The target is a ribosomal protein L7Ae/L30e/S12e/Gadd45 domain-containing protein from unclassified Caudoviricetes, or possibly one domain of it: MKKEVELLKENMKKKRGTGRTRRMIFEAARQVFLEGRSVVIVAKTEASKVEIASQVTKYFNKSISNNIDVKSMEYSGEYLKSLDKDKVVLYDHYCFEQDLLDLMEKYTMYDK

The starting design is an 80-residue minibinder: DKKLKRAKEFALFLIENSKENDFTIKVRETKSGRYVLTITDEDGDSFHLFMDGSPEEVDEDALVLKQVKKDKNGKISINN

Here is the predicted structure of the unmutated complex.
Amino acid sequence: MKKEVELLKENMKKKRGTGRTRRMIFEAARQVFLEGRSVVIVAKTEASKVEIASQVTKYFNKSISNNIDVKSMEYSGEYLKSLDKDKVVLYDHYCFEQDLLDLMEKYTMYDK
Amino acid sequence: DKKLKRAKEFALFLIENSKENDFTIKVRETKSGRYVLTITDEDGDSFHLFMDGSPEEVDEDALVLKQVKKDKNGKISINN
């Protein structure tokens, strides 16, 4: 395995558990309260969607949480394609990790 | 200062409307005059949320202007 791909994998492991999802959830609340926007949070899997939706209702009462929707890429692909421009879309970081690894592998394929 | 007032209002709104206990929100000002909330959970882990949504890092010496805390029992205290 290329050194760069291994370093990226290690970086992703180090970033897990650093509160990125919680920061994203609070950014959603900022959008609702300060900017008057409705928010959709996109999770990679249905299990992740359930967990994030649980955290949103755990952190916030209905005045905020009613304006934050959580969807998964697994079950909501058609909905996500038709999203209104008026909604703010925030992606959980796990949505793209494998794609980033795949791209890095291709980028480094013929390096020494 | 309208921006500071909004920052304090958002901090108070978050602490009052949160279902979680045992966390702290500090309203801070960076050297460049921007306002940011530092939210610290019960384990001592913190993250920052700039009032303008910027993903920038926060100077460690950013000035703390107000602190709002919810203790383990849900009691809210406010310090300036």

The site is largely helical. One stretch of the target presents hydrophobic Phe26, Ala29, Phe33 and Leu34 among charged Arg22, Arg23, Glu27 and Arg30. Another contributes Thr57 through Asn61, with Ser63 and Ile64. The binder meets this surface with Phe10, Phe13, Leu14 and Asn17 on its first helix, the loop that follows, strand residues Ile39, Asp41, Phe47 and Leu49, and loop residue Met51.

All structures and effects described here come from computational predictions of the interface, not from measurements. Each design is compared with its parent, the best design up to that point.

## Design 1

The variant carrying Phe10→Met, Phe13→Tyr and Gly53→Val looks like a far worse binder than the parent in the prediction. In the parent, the two helix phenylalanines cover the target's Ala29, Arg30, Phe33, Leu34 and Ile64. A flexible methionine and a polar hydroxyl may suit this largely nonpolar patch poorly, but the variant cannot be placed reliably on the target, so its contacts are unknown.

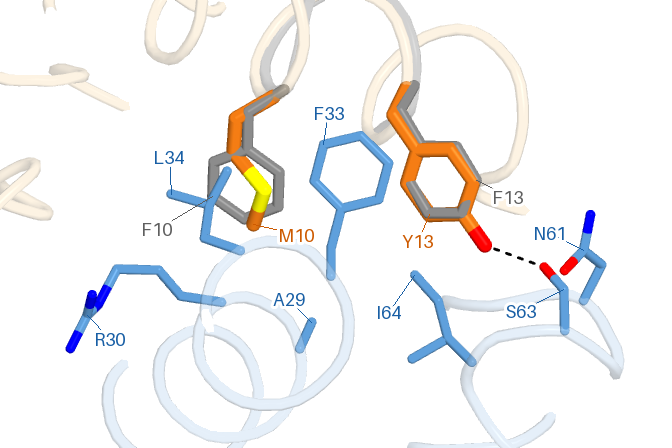
Phe10→Met and Phe13→Tyr, with old side chains in gray, new ones in orange, and target residues including Phe33, Leu34 and Ile64 in blue. The close-ups each come from a single predicted structure, whose polar contacts are dashed; a bond that most other predictions lack is treated as absent in the text.

## Design 2

Applied to the parent, Arg6→Phe, Phe47→Asp and Met51→Trp are predicted to disfavor binding strongly. The binder's Phe47 normally lies against the target's Arg22, Arg23 and Phe26, and its Met51 against target Leu34. Aspartate removes a broad aromatic surface while tryptophan adds bulk. No dependable complex emerges to show which matters.

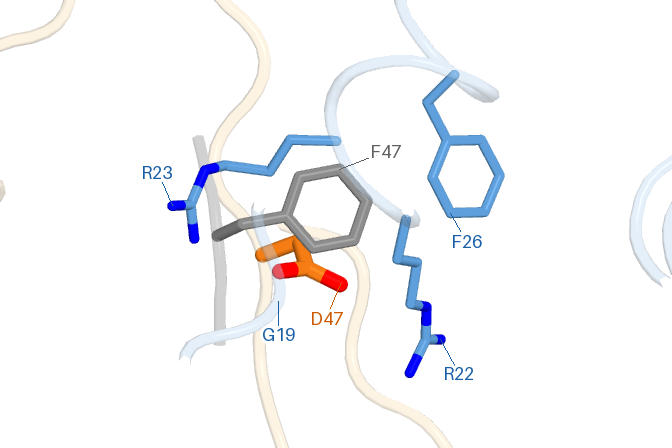
Phe47→Asp beside the target's Arg22, Arg23 and Phe26.

## Design 3

For Phe13→Tyr, Leu14→Phe and Met51→Tyr, the computed verdict is strongly destabilizing for binding. All replace residues in hydrophobic contacts, with the binder's Leu14 resting on target Phe26 and Phe60. Enlarging them together may crowd the interface, although the resulting arrangement is too uncertain to inspect.

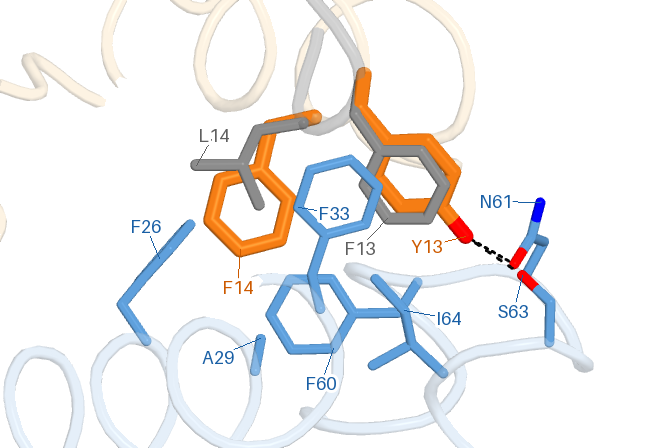
Phe13→Tyr and Leu14→Phe with the target's Phe26, Phe33, Phe60 and Ile64.

## Design 4

The Phe10→Asp, Ser54→Trp variant is predicted to be a much poorer binder than the parent, and it has no well-defined binding mode. The binder's Ser54 makes no persistent target contact, so suspicion falls on position 10, where a carboxylate would have to shed water to sit beside target Phe33 and Leu34.

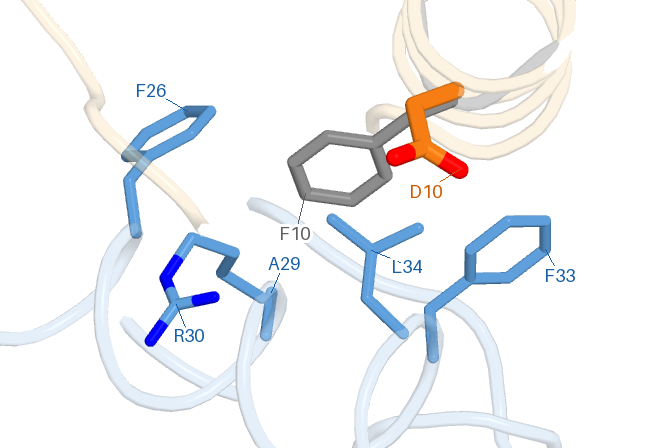
Phe10→Asp, with the variant overlaid on the parent's pose, near the target's Arg30, Phe33 and Leu34.

## Design 5

Introduced into the parent, Lys19→Tyr and Glu20→Pro are predicted to be binding-neutral. In the loop after the first helix, Tyr19 packs along target Lys58 through Asn61 and keeps the backbone hydrogen bond to target Tyr59. Pro20 still touches that tyrosine but gives up the salt bridge to target Lys58. The loop may tolerate substitution because it holds partly through its backbone. The starting design remains the parent.

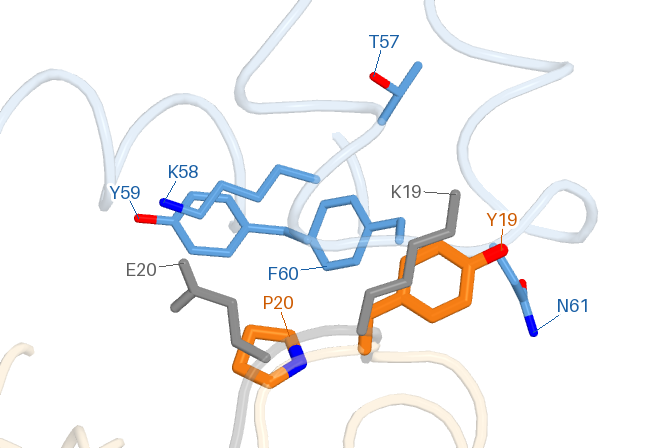
Lys19→Tyr and Glu20→Pro alongside target residues Thr57 through Asn61.

## Design 6

Phe10→Tyr with Glu20→Ile is modelled as highly destabilizing for binding, leaving no trustworthy placement. Isoleucine cannot form the salt bridge to target Lys58, but Design 5 loses that pairing without net cost. The likelier difficulty is the hydroxyl added to a ring that sits against target Ala29, Arg30, Phe33 and Leu34.

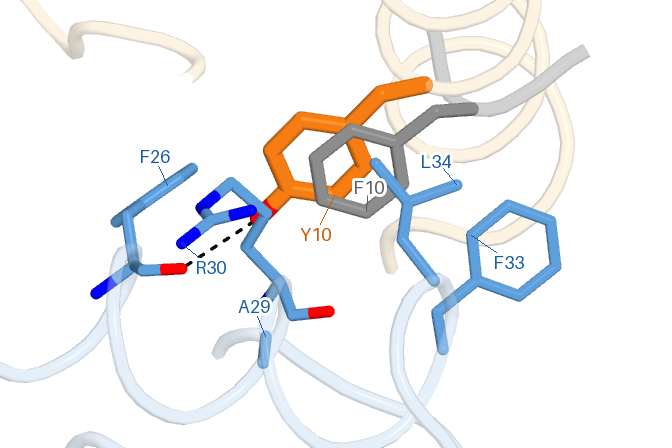
Phe10→Tyr among the target's Ala29, Arg30, Phe33 and Leu34.

## Design 7

The Pro55→Glu, Glu60→Pro variant looks like a better binder than the parent in the prediction. Pro55, in a binder loop, only grazes the target's Arg23, whereas Glu55 packs against it and forms a salt bridge. Binder position 60 has no steady target contact before or after. Elsewhere, the binder's Arg6 gains packing with target Leu34 and its Phe13 with target Asn61, while its Asn17 loses a backbone hydrogen bond to that asparagine.

Charge pairing is a plausible explanation, though proline may also help by stiffening the loop. Both mutations are carried forward in the new parent.

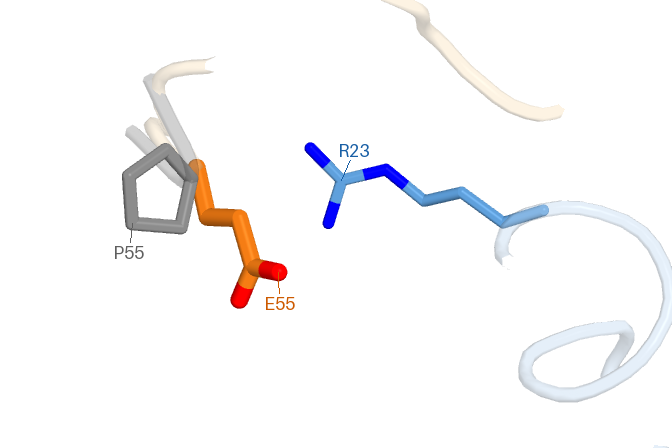
Pro55→Glu beside the target's Arg23.

## Design 8

Applied to this parent, Asn17→Gln, Lys19→Phe and Asp52→Met leave predicted binding about the same. Asn17 hydrogen-bonds to target Asn61, whereas Gln17 rests on target Tyr59. Phe19 loses the lysine's hold on target Lys58, and Met52 makes no lasting contact. New packing of binder Phe13 on target Phe60, and binder Asn21 on target Lys58, may compensate. The mutations are not kept.

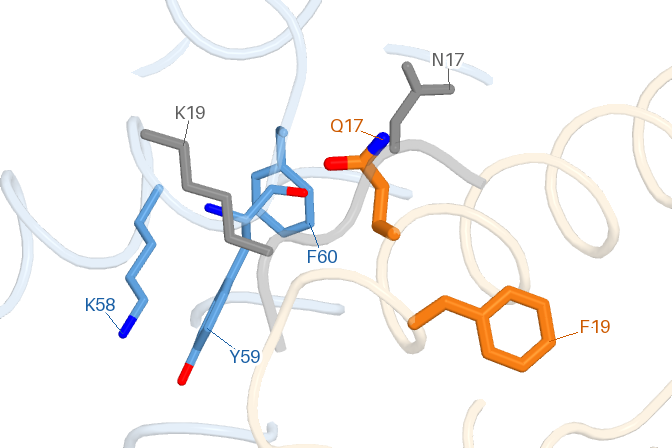
Asn17→Gln and Lys19→Phe, with the parent overlaid on the new pose, near the target's Lys58, Tyr59 and Phe60.

## Design 9

The computed verdict on Arg6→Lys, Phe47→Arg and Leu49→Lys is severely destabilizing for binding. In the parent, Phe47 and Leu49 on the third strand cover the target's Phe26 and touch its Arg22, Arg23 and Arg30. Positive charges here would probably repel those arginines and sacrifice hydrophobic packing, though there is no reliable structure to confirm it.

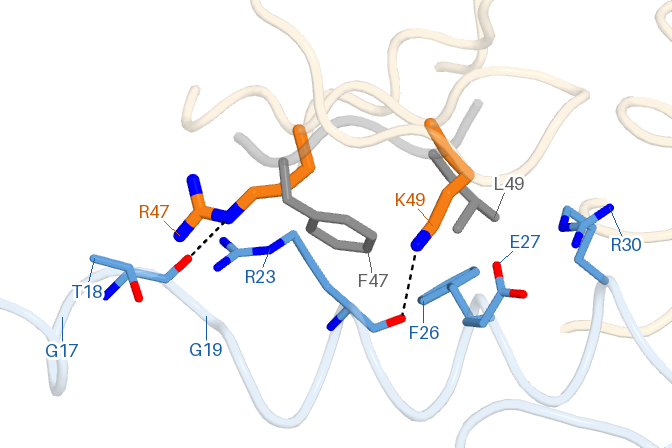
Phe47→Arg and Leu49→Lys with the target's Arg23, Phe26, Glu27 and Arg30.

## Design 10

With Phe10→Tyr and Phe47→Val, the variant is expected to bind far worse than the parent. Tyr10 hydrogen-bonds to the target backbone at Phe26 and Arg30 but no longer packs against target Phe33. The smaller Val47 keeps target Arg22 and Phe26 and reaches Gly19, but loses Arg23. The binder's Phe13 and Asn17 also lose packing with target Asn61. The added hydrogen bonds apparently do not repay these losses.

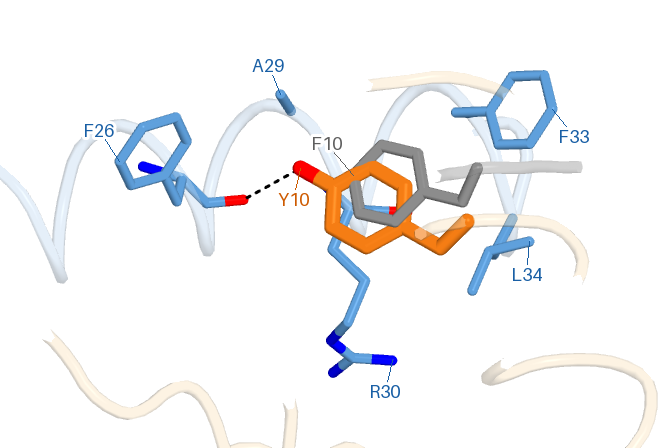
Phe10→Tyr with the target's Phe26, Arg30 and Phe33.

## Design 11

In the parent, Arg6→Thr and Leu49→Tyr are predicted to disfavor binding heavily. Threonine may be too short to keep the arginine's hydrogen bond to the backbone of target Leu34. Tyrosine may fit badly where leucine lies against target Phe26, Glu27 and Arg30. The variant's placement is too uncertain to decide between these readings.

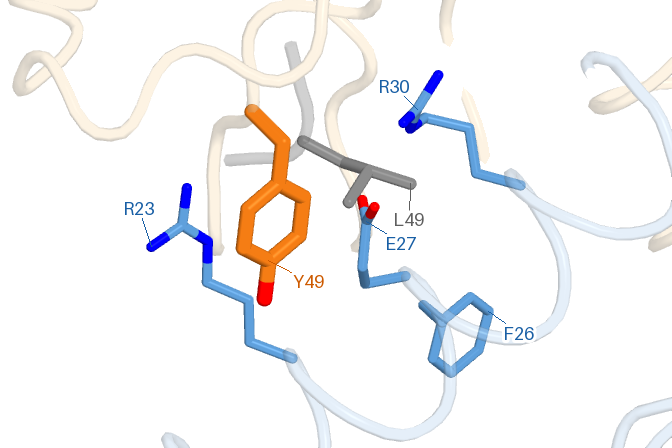
Leu49→Tyr, superimposed on the parent's pose, with the target's Phe26, Glu27 and Arg30.

## Design 12

Phe50→Trp, Glu55→Asp and Ile78→Val are computed to be destabilizing for binding. Asp55 keeps the negative charge but is one methylene shorter, and it only brushes target Arg23, without a salt bridge. Binder position 50 stays marginal to the interface and position 78 makes no steady contact. Reach therefore seems to matter at position 55, although other contacts also lapse, including binder Leu14 on target Phe60.

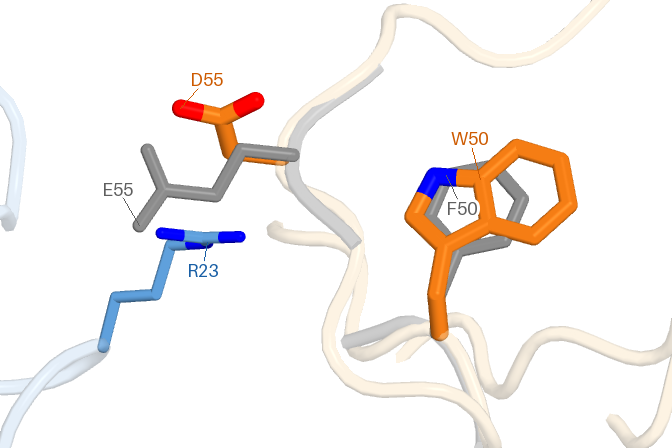
Glu55→Asp and Phe50→Trp, shown with the target's Arg23.

## Design 13

The Phe13→Val, Leu14→Phe variant is modelled as a far worse binder than the parent. Phe13 spans the target's Phe33, Asn61 and Ile64, whereas Val13 reaches only Phe33. Phe14 meets the same target residues as leucine, Phe26 and Phe60. Moving the ring one position along the helix thus adds no partner at 14 and appears to break the link that 13 makes across the site.

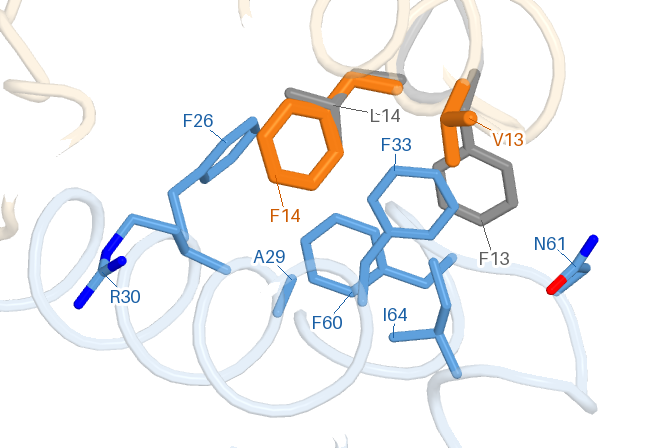
Leu14→Phe and Phe13→Val with the target's Phe26, Phe33, Phe60 and Ile64.

## Design 14

Applied to the parent, Phe47→Gly and Glu55→Leu greatly disfavor predicted binding, and no credible complex results. Both original residues engage the target's Arg23. Glycine removes the side chain that also covers target Phe26 and may loosen the strand, while leucine cannot form a salt bridge.

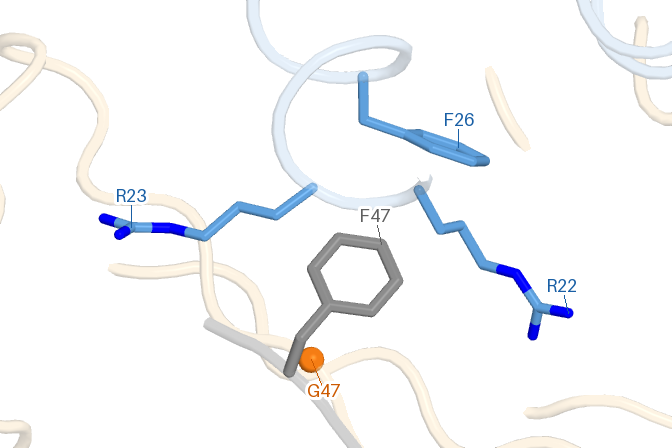
Phe47→Gly, placed on the parent's pose, beside the target's Arg22, Arg23 and Phe26.

## Design 15

For Ser18→Ile and Phe47→Asp, the predicted effect on binding is destabilizing. Loop position 18 shifts from target Tyr59 to Phe60. Asp47 forms a salt bridge with target Arg22 and still touches Phe26, but loses Arg23, and the binder's Leu14 comes away from target Phe26 and Phe60. Complementary charge seems an incomplete substitute for the ring. The loss is smaller than in Design 2, where the same aspartate has a different parent and accompanying mutations.

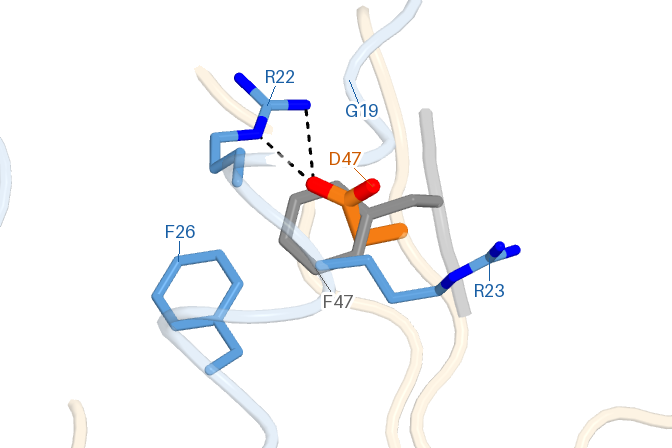
Phe47→Asp with the target's Gly19, Arg22, Arg23 and Phe26.

## Design 16

The variant with Phe10→Leu, Asn17→Leu and Glu55→Gln is predicted to bind much less well than the parent. Leu10 keeps target Arg30, Phe33 and Leu34, though not Ala29. Leu17 cannot reproduce the side-chain hydrogen bond to target Asn61 and lies on Tyr59, while uncharged Gln55 scarcely reaches target Arg23. Binder Phe13 also leaves target Phe33. The lost polar contacts may matter, but the mutations cannot be separated.

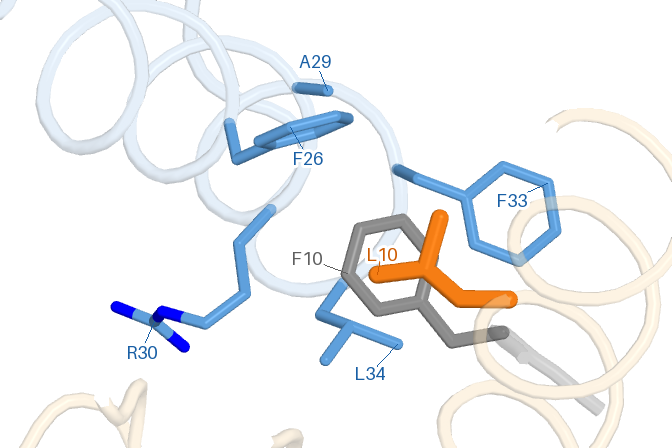
Phe10→Leu near the target's Ala29, Arg30, Phe33 and Leu34.

## Design 17

Added to the parent, Phe10→Trp, Phe13→Met and Asp41→Asn are expected to disfavor binding. Trp10 retains the phenylalanine's partners, and Met13 keeps target Phe33 and Ile64 but not Asn61. Asn41 loses the salt bridge to target Arg22. The binder's Phe47 also parts from target Arg23, and its Leu49 from target Glu27 and Arg30, suggesting that the sheet sits less snugly.

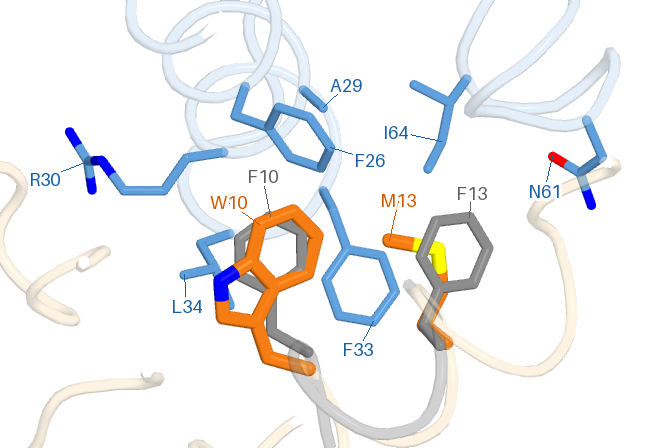
Phe10→Trp and Phe13→Met with the target's Arg30, Phe33, Asn61 and Ile64.

## Design 18

The computed verdict on Phe10→Leu, Glu16→Gln and Phe23→Ile is stabilizing for binding. Leu10 keeps target Arg30 and Phe33 while releasing Ala29 and Leu34. Neither Glu16 nor Phe23 contacts the target steadily in the parent, but Gln16 now grazes target Asn61, and Ile23, on the first strand, packs against target Phe26. The binder's Asn17 regains its backbone hydrogen bond to target Asn61 and reaches Ile64, and its Glu9 meets target Phe33. In exchange, binder Arg6 leaves target Leu34, and binder Phe13 leaves target Asn61.

The binder may be seated better overall, but no single mutation can take the credit, particularly as Leu10 also appears in Design 16. All three are kept.

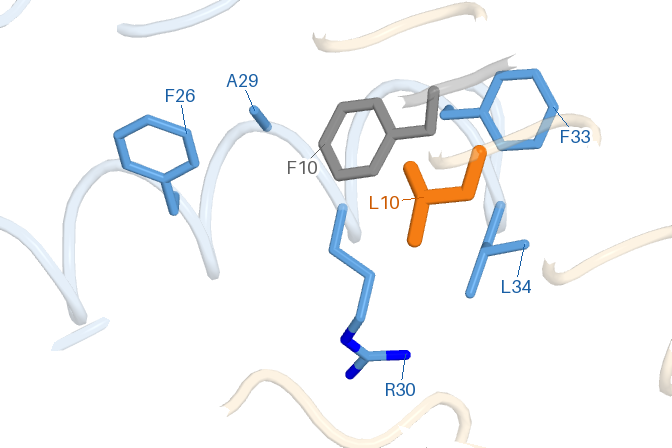
Phe10→Leu with the target's Phe26, Arg30, Phe33 and Leu34.

## What the predictions favor

Design 18 is the best overall and is predicted to bind far better than the starting design. It carries Phe10→Leu, Glu16→Gln, Phe23→Ile, Pro55→Glu and Glu60→Pro.

Its sequence is: DKKLKRAKELALFLIQNSKENDITIKVRETKSGRYVLTITDEDGDSFHLFMDGSEEEVDPDALVLKQVKKDKNGKISINN

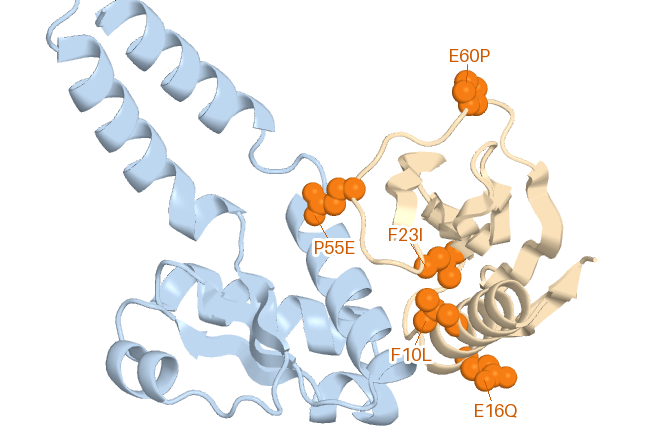
The final complex, with the target in pale blue, the binder in pale orange, and side chains that differ from the start as orange spheres.

The predictions favor a hydrophobic face over the target's Phe26, Phe33, Phe60 and Ile64. The binder's helix supplies leucine or phenylalanine at 10, depending on context, phenylalanine at 13 and leucine at 14. Its strands surround target Phe26 with Ile23, Ile39, Phe47 and Leu49.

Around that face, they favor polar groups with suitable reach: glutamate at binder position 55 for target Arg23, and asparagine at 17 for target Asn61. An acidic partner for target Arg22 also recurs, supplied by binder Asp41 at the start and Glu20 at the end. Backbone hydrogen bonds join binder Lys19 to target Tyr59 and binder Met51 to target Arg30, and the side chains at 19 and 20 appear comparatively free to vary.

Because every design combines mutations, the cautions for individual binder positions are inferences. The predictions argue against charge or a hydroxyl at 10, a smaller or more polar residue at 13, extra bulk at 14, 49 or 51, and a shorter or uncharged residue at 55. They also disfavor removing the ring at 47 or placing positive charges on the strand that faces the target's arginines.